# Designing a minibinder for Escherichia coli ankyrin repeat protein A

The target is ankyrin repeat protein A, a putative type III effector from Escherichia coli.

Target sequence: MANGDADMLKIVLNALPLLIRTCHLTKEQVLDLLKAKDFYGCPGLYLAMQNGHSDIVKVILEALPSLAQEINISASDIVDLLTAKSLARDTGLFMAMQRGHMNVINTIFNALPTLFNTFKFDKKI

Starting binder sequence: SDELRLLRAARRDIERGIEAARRFLRENPDDPEAREVAAHRAFLEEAPELLDEVERAIERRERS

All structures and binding outcomes here are predictions from modeled complexes, not measurements.

## Trial 1

How is binding affected by swapping the binder's aspartate 2 to tyrosine, histidine 40 to leucine and valine 54 to glutamate? In the starting design, the first parent sequence, Asp2 touches the target's Ala75, Ser76 and Phe121, His40 its Gln98 and Arg99, and Val54 its Phe109.

Very negatively, by prediction, with no reliable pose emerging. Leucine cannot keep histidine's hydrogen bond to the Gln98 backbone, and glutamate puts charge beside an aromatic ring; either could contribute.

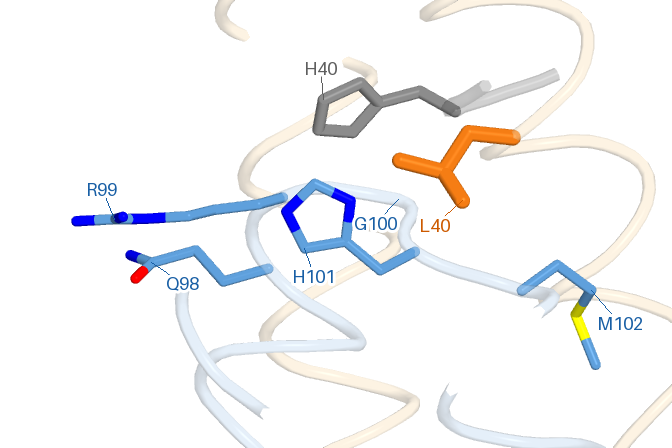
Histidine 40 to leucine, overlaid on the parent pose near the target's Gln98 and Arg99, with the old side chain gray, the new orange and the target blue. Each close-up shows one of several predicted models, with close polar atoms joined by dashes; the text counts only contacts that most of the models share.

## Trial 2

Consider serine 1 to lysine, leucine 6 to aspartate and phenylalanine 43 to tyrosine. Ser1 grazes the target's Asp122, Leu6 rests on its Val79, Leu82 and Phe116, and Phe43 on its Met97, Met102 and Ile105. Do these swaps raise, lower or preserve binding?

They lower predicted binding sharply and leave the pose uncertain. Burying aspartate among greasy side chains is a plausible, though unisolated, cause.

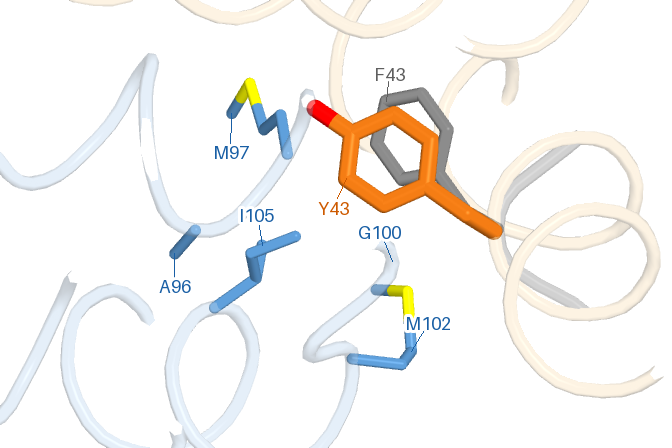
Phenylalanine 43 to tyrosine, overlaid on the parent pose by the target's Met97, Met102 and Ile105.

## Trial 3

Is arginine 16 to lysine likely to hurt the interaction? Arg16 forms a salt bridge with the target's Asp90 and lies against its Phe94.

No, predicted binding stays about the same. Lysine keeps both contacts, suggesting that either long, positive side chain serves. The parent sequence retains arginine.

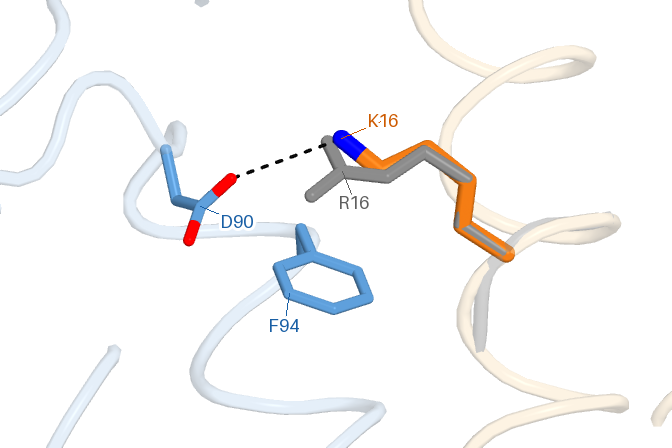
Arginine 16 to lysine, beside the target's Asp90 and Phe94.

## Trial 4

Suppose leucine 50, which touches the target's Phe109, were swapped to phenylalanine. Would this be a poorer binder?

Yes, a poorer one in the model, so leucine stays. Phe50 meets the target's Met102 instead, and the binder's Ala10 also loses touch with Phe109. The rigid ring may fit this spot less well.

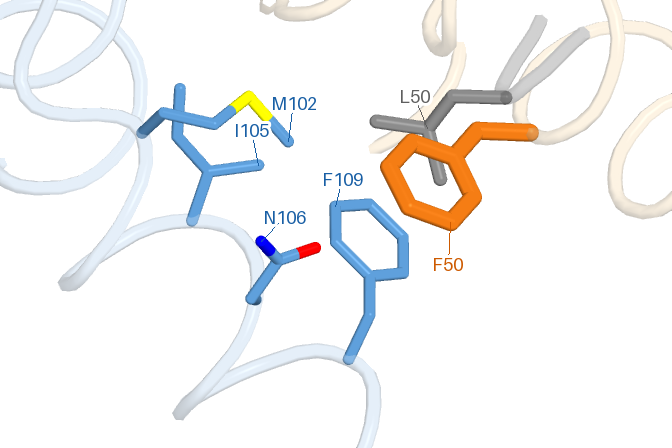
Leucine 50 to phenylalanine, near the target's Met102 and Phe109.

## Trial 5

Are arginine 5 to lysine, alanine 10 to aspartate and phenylalanine 43 to tryptophan expected to increase affinity? Arg5 hydrogen-bonds to the target's Ser76, touches its Val79 and pairs with its Asp80. Ala10 meets the target's Phe109, and Phe43 its methionine patch.

No, a large decrease is expected, and no dependable complex appears. Lost hydrogen bonds, a buried charge or an oversized ring could each be responsible.

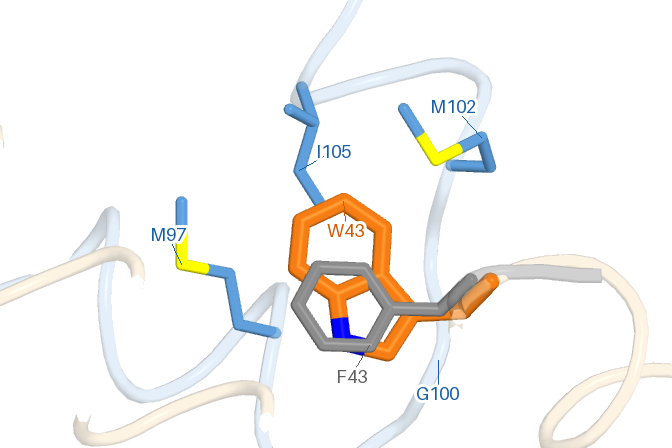
Phenylalanine 43 to tryptophan, overlaid on the parent pose by the target's Met97, Met102 and Ile105.

## Trial 6

How is binding affected by histidine 40 to tyrosine? His40 hydrogen-bonds to the target's Gln98 backbone and leans on its Arg99.

Negatively, the model predicts, so histidine stays. Tyrosine keeps the hydrogen bond but leans on Gln98 instead. Elsewhere, the binder's Arg61 gains a salt bridge to the target's Asp122, while Ala10 leaves the target's Phe109. The larger ring may shift the binder's seating.

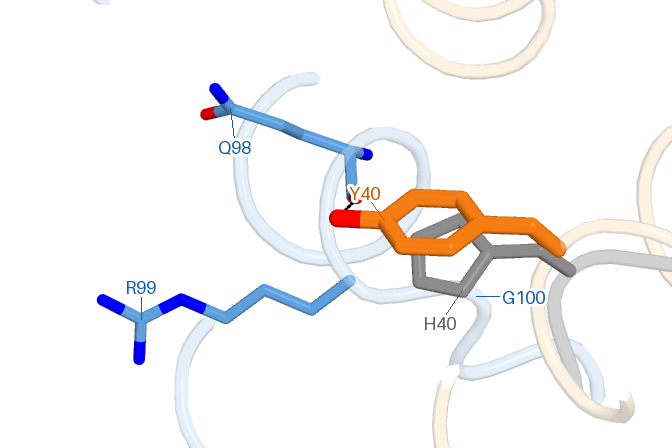
Histidine 40 to tyrosine, beside the target's Gln98 and Arg99.

## Trial 7

Consider serine 1 to alanine, phenylalanine 43 to lysine and valine 54 to isoleucine. The old residues meet, respectively, the target's Asp122 (faintly), its methionine patch and its Phe109. Does binding rise, fall or hold?

It falls, by prediction. Ala1 makes no lasting contact and Ile54 still touches Phe109. Lys43 reaches the target's Gly100 and Met102 but misses Met97 and Ile105, so poorer hydrophobic coverage may be part of the cost.

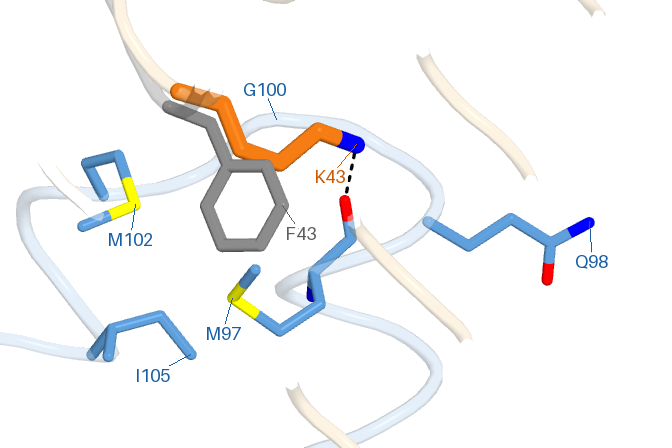
Phenylalanine 43 to lysine, near the target's Met97, Gly100, Met102 and Ile105.

## Trial 8

Are isoleucine 14 to phenylalanine, proline 29 to alanine and leucine 50 to arginine likely to hurt the interaction? Ile14 touches the target's Met97 and Leu50 its Phe109, while Pro29 sits in a loop without steady target contact.

No, they are predicted to help, and all three enter the parent sequence. Phe14 spans the target's Met97, Ile105 and Phe109. Arg50 keeps the Phe109 contact and hydrogen-bonds to the target's Asn106, as the binder's Glu46 now does too. Ala29 stays off the interface. Fuller packing with a polar rim probably explains the gain, though no single swap can be credited.

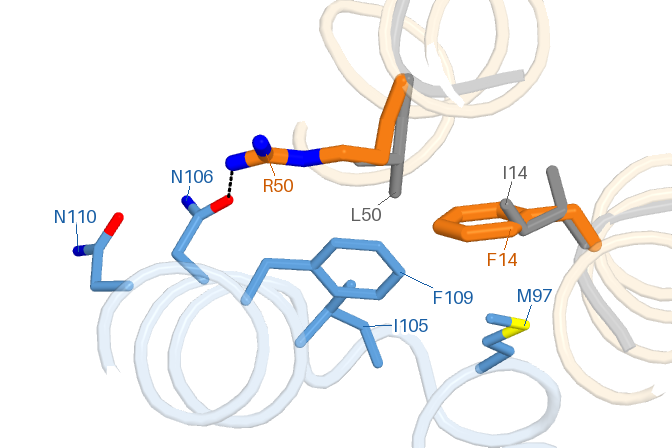
Isoleucine 14 to phenylalanine and leucine 50 to arginine, by the target's Met97, Ile105, Asn106 and Phe109.

## Trial 9

Suppose aspartate 2 to threonine, phenylalanine 43 to methionine and glutamate 46 to glutamine were present. Asp2 touches the target's Ala75, Ser76 and Phe121; Phe43 its Met97, Gly100, Met102 and Ile105; and Glu46 its Met102 and Asn106. Would binding be poorer?

Yes, predicted binding is poorer. Thr2 trades Ser76 for the target's Val79, Met43 keeps only the two methionines, and Gln46 drops the Asn106 hydrogen bond. These losses may add up.

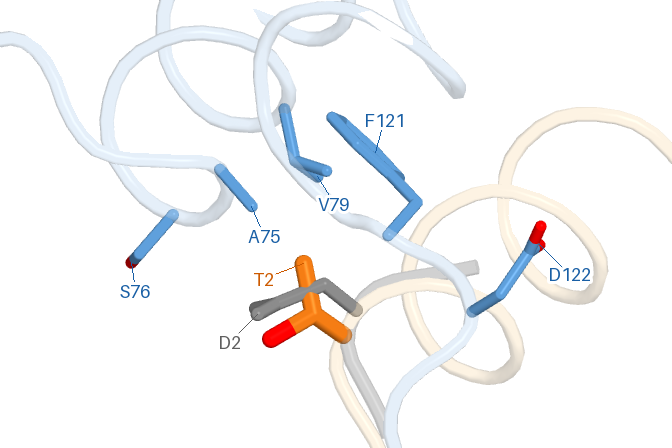
Aspartate 2 to threonine, near the target's Ala75, Ser76, Val79 and Phe121.

## Trial 10

Are arginine 5 to tyrosine, glutamate 46 to histidine and arginine 50 to histidine expected to increase affinity? Arg5 engages the target's Ser76, Val79 and Asp80, while Glu46 and Arg50 both hydrogen-bond to its Asn106.

No, a steep drop is expected. Tyr5 keeps only Val79, His46 lets go of Asn106, and the binder's Phe43 loses the target's Gly100 and Met102. His50 preserves arginine's contacts, so the polar bonds lost at 5 and 46 are likelier culprits.

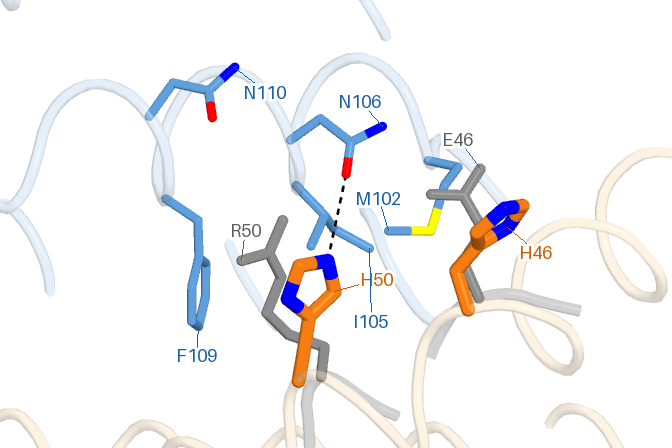
Arginine 50 and glutamate 46, each to histidine, near the target's Met102, Asn106 and Phe109.

## Trial 11

How is binding affected by glutamate 3 to lysine? Glu3 lies against the target's Phe116 and its similarly charged Asp122.

Positively, by prediction, and lysine joins the parent sequence. Lys3 touches the target's Phe116, Phe121 and Asp122, and a backbone hydrogen bond links it to Asp122. Relieving charge repulsion while covering the aromatic rings probably accounts for the gain.

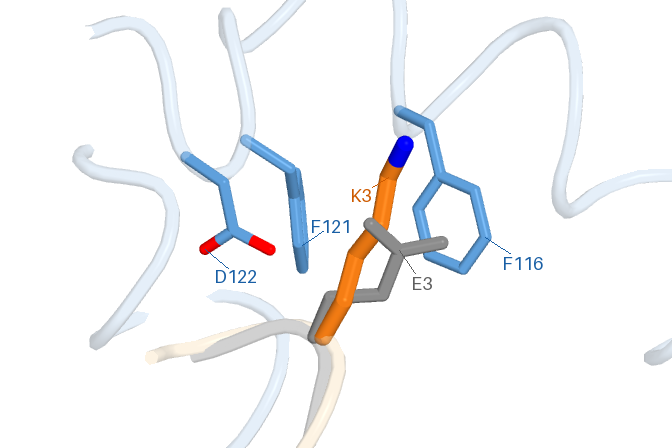
Glutamate 3 to lysine, beside the target's Phe116, Phe121 and Asp122.

## Trial 12

Consider aspartate 2 to methionine, phenylalanine 14 to alanine and histidine 40 to tyrosine. Asp2 touches the target's Ala75, Ser76, Phe121 and Asp122; Phe14 its Met97, Ile105 and Phe109; and His40 its Gln98 and Arg99. Is binding raised, lowered or preserved?

It is greatly lowered in the prediction, with no trustworthy pose. Alanine likely leaves a hollow at 14, and Tyr40 has already fared poorly alone.

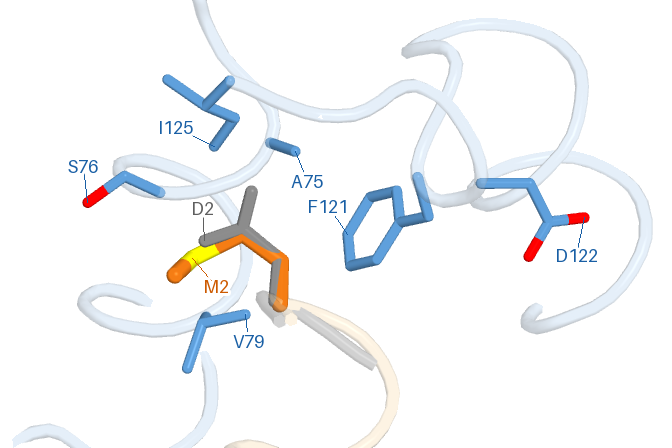
Aspartate 2 to methionine, near the target's Ala75, Ser76 and Phe121.

## Trial 13

Are aspartate 2 to glutamate, alanine 9 to valine and aspartate 13 to asparagine likely to hurt? Asp2 has a backbone hydrogen bond with the target's Asp122, Ala9 brushes its Thr83, and Asp13 hydrogen-bonds to its Thr91 while touching Phe94 and Met97.

Yes, the model says they hurt. Glu2 loses that backbone bond, but Val9 settles against Thr83, Asn13 keeps aspartate's contacts, and the binder's Lys3 gains a salt bridge to Asp122. The contacts do not clearly explain the decline.

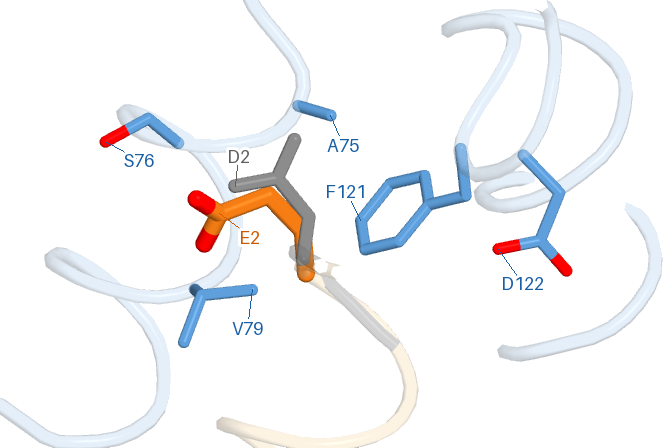
Aspartate 2 to glutamate, near the target's Ala75, Ser76, Phe121 and Asp122.

## Trial 14

Suppose aspartate 13 to glutamate, glutamate 46 to proline and alanine 47 to methionine were present. Asp13 bonds to the target's Thr91, Glu46 bonds to its Asn106, and Ala47 skims its Met102. Would this be a poorer binder?

Yes, a far poorer one by prediction, with no convincing placement. Proline may distort the binder's second helix, and the two longer side chains may crowd the interface.

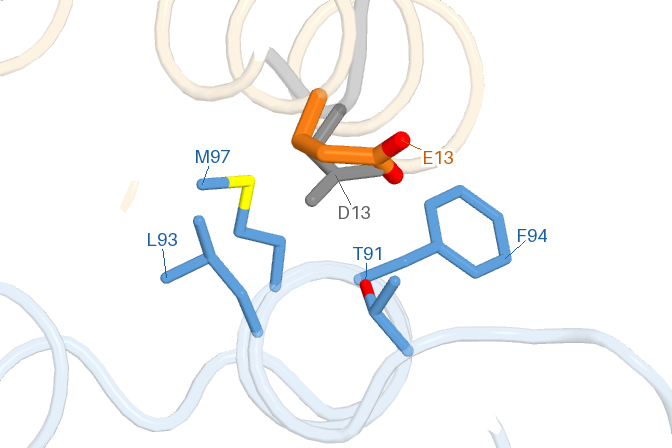
Aspartate 13 to glutamate, near the target's Thr91, Phe94 and Met97.

## Trial 15

Are arginine 5 to methionine, leucine 6 to valine and glycine 17 to tryptophan expected to increase affinity? Arg5 bonds to the target's Ser76 and Asp80, Leu6 nestles among its Val79, Leu82, Leu112 and Phe116, and Gly17 just reaches its Phe94 and Met97.

No, a large decrease is expected, and the pose is unresolved. Methionine cannot form the salt bridge, valine has less reach, and tryptophan may lack room.

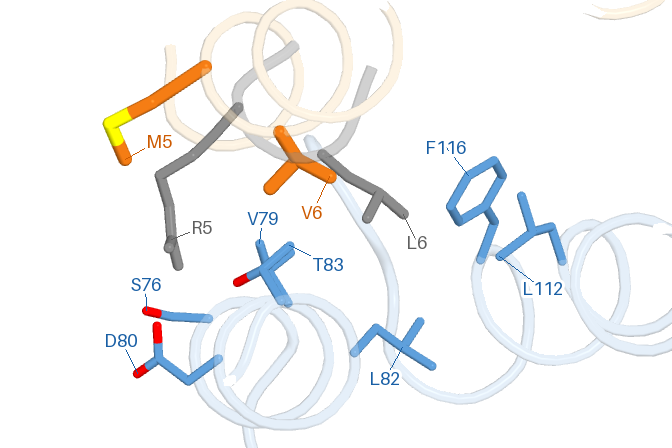
Leucine 6 to valine and arginine 5 to methionine, overlaid on the parent pose near the target's Val79, Asp80 and Phe116.

## Trial 16

How is binding affected by serine 1 to arginine, lysine 3 to tyrosine and arginine 50 to phenylalanine? Ser1 and Lys3 both have hydrogen bonds with the target's Asp122, and Arg50 with its Asn106.

Very negatively, the model predicts. All these bonds vanish, as does the one from the binder's Glu46 to Asn106. Tyr3 still covers the target's Phe116 and Phe121, and Phe50 meets its Met102, Ile105 and Phe109, but this packing apparently cannot replace the polar links.

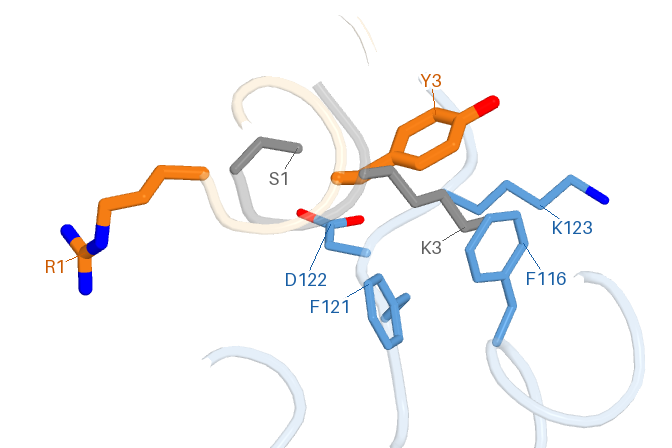
Lysine 3 to tyrosine and serine 1 to arginine, near the target's Phe116, Phe121, Asp122 and Lys123.

## Trial 17

Consider glutamate 15, which makes no sustained contact with the target, swapped to arginine. Does this raise, lower or preserve binding?

It roughly preserves predicted binding. Arg15 also stays clear of the target, which probably makes the charge reversal unimportant. The parent sequence keeps glutamate.

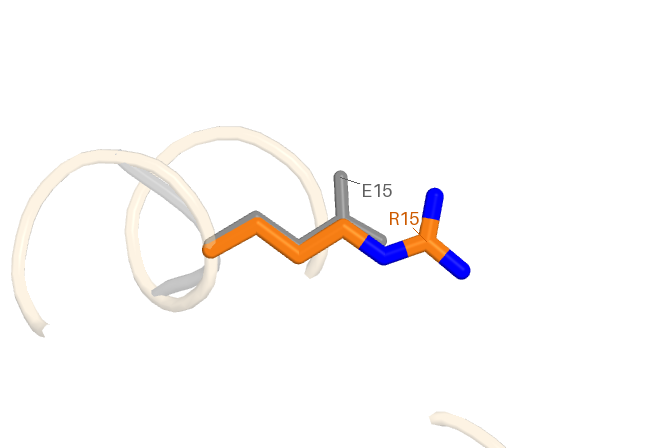
Glutamate 15 to arginine, with no target residue near enough to draw.

## What does this target want from a binder?

The best design carries Lys3, Phe14, Ala29 and Arg50, from trials 8 and 11. It is predicted to bind far better than the start, with a confidently modeled interface.

Final binder sequence: SDKLRLLRAARRDFERGIEAARRFLRENADDPEAREVAAHRAFLEEAPERLDEVERAIERRERS

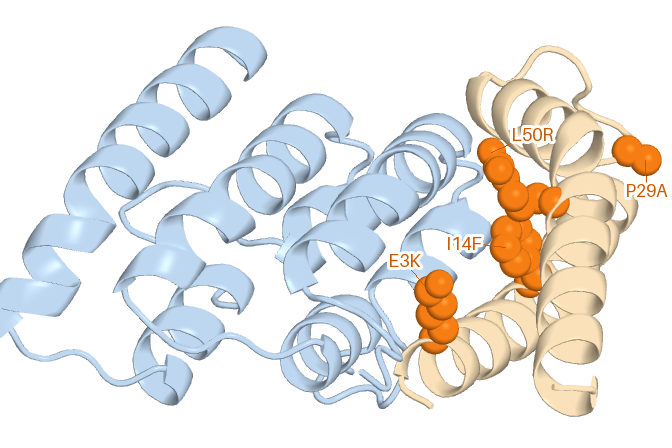
The final complex, with the target pale blue, the binder pale orange and side chains that differ from the start as orange spheres.

The predictions favor a well-fitted hydrophobic center. The binder's Leu6 fills the target's patch around Val79 and Phe116, while Phe14 and Phe43 cover its Met97, Met102, Ile105 and Phe109, with Val54 also on Phe109.

Around that center, they favor specific polar partners: Arg5 for the target's Ser76 and Asp80, Asp13 for its Thr91, arginine or lysine at 16 for its Asp90, His40 for its Gln98 backbone, Glu46 and Arg50 for its Asn106, and Lys3 rather than glutamate beside its Asp122.

They disfavor tyrosine at 40 and phenylalanine at 50. With less certainty, since these swaps come in groups, they also argue against replacing Asp2, Arg5 or Phe43, shrinking Leu6 or Phe14, burying charge in the hydrophobic patches, or putting proline in a binding helix.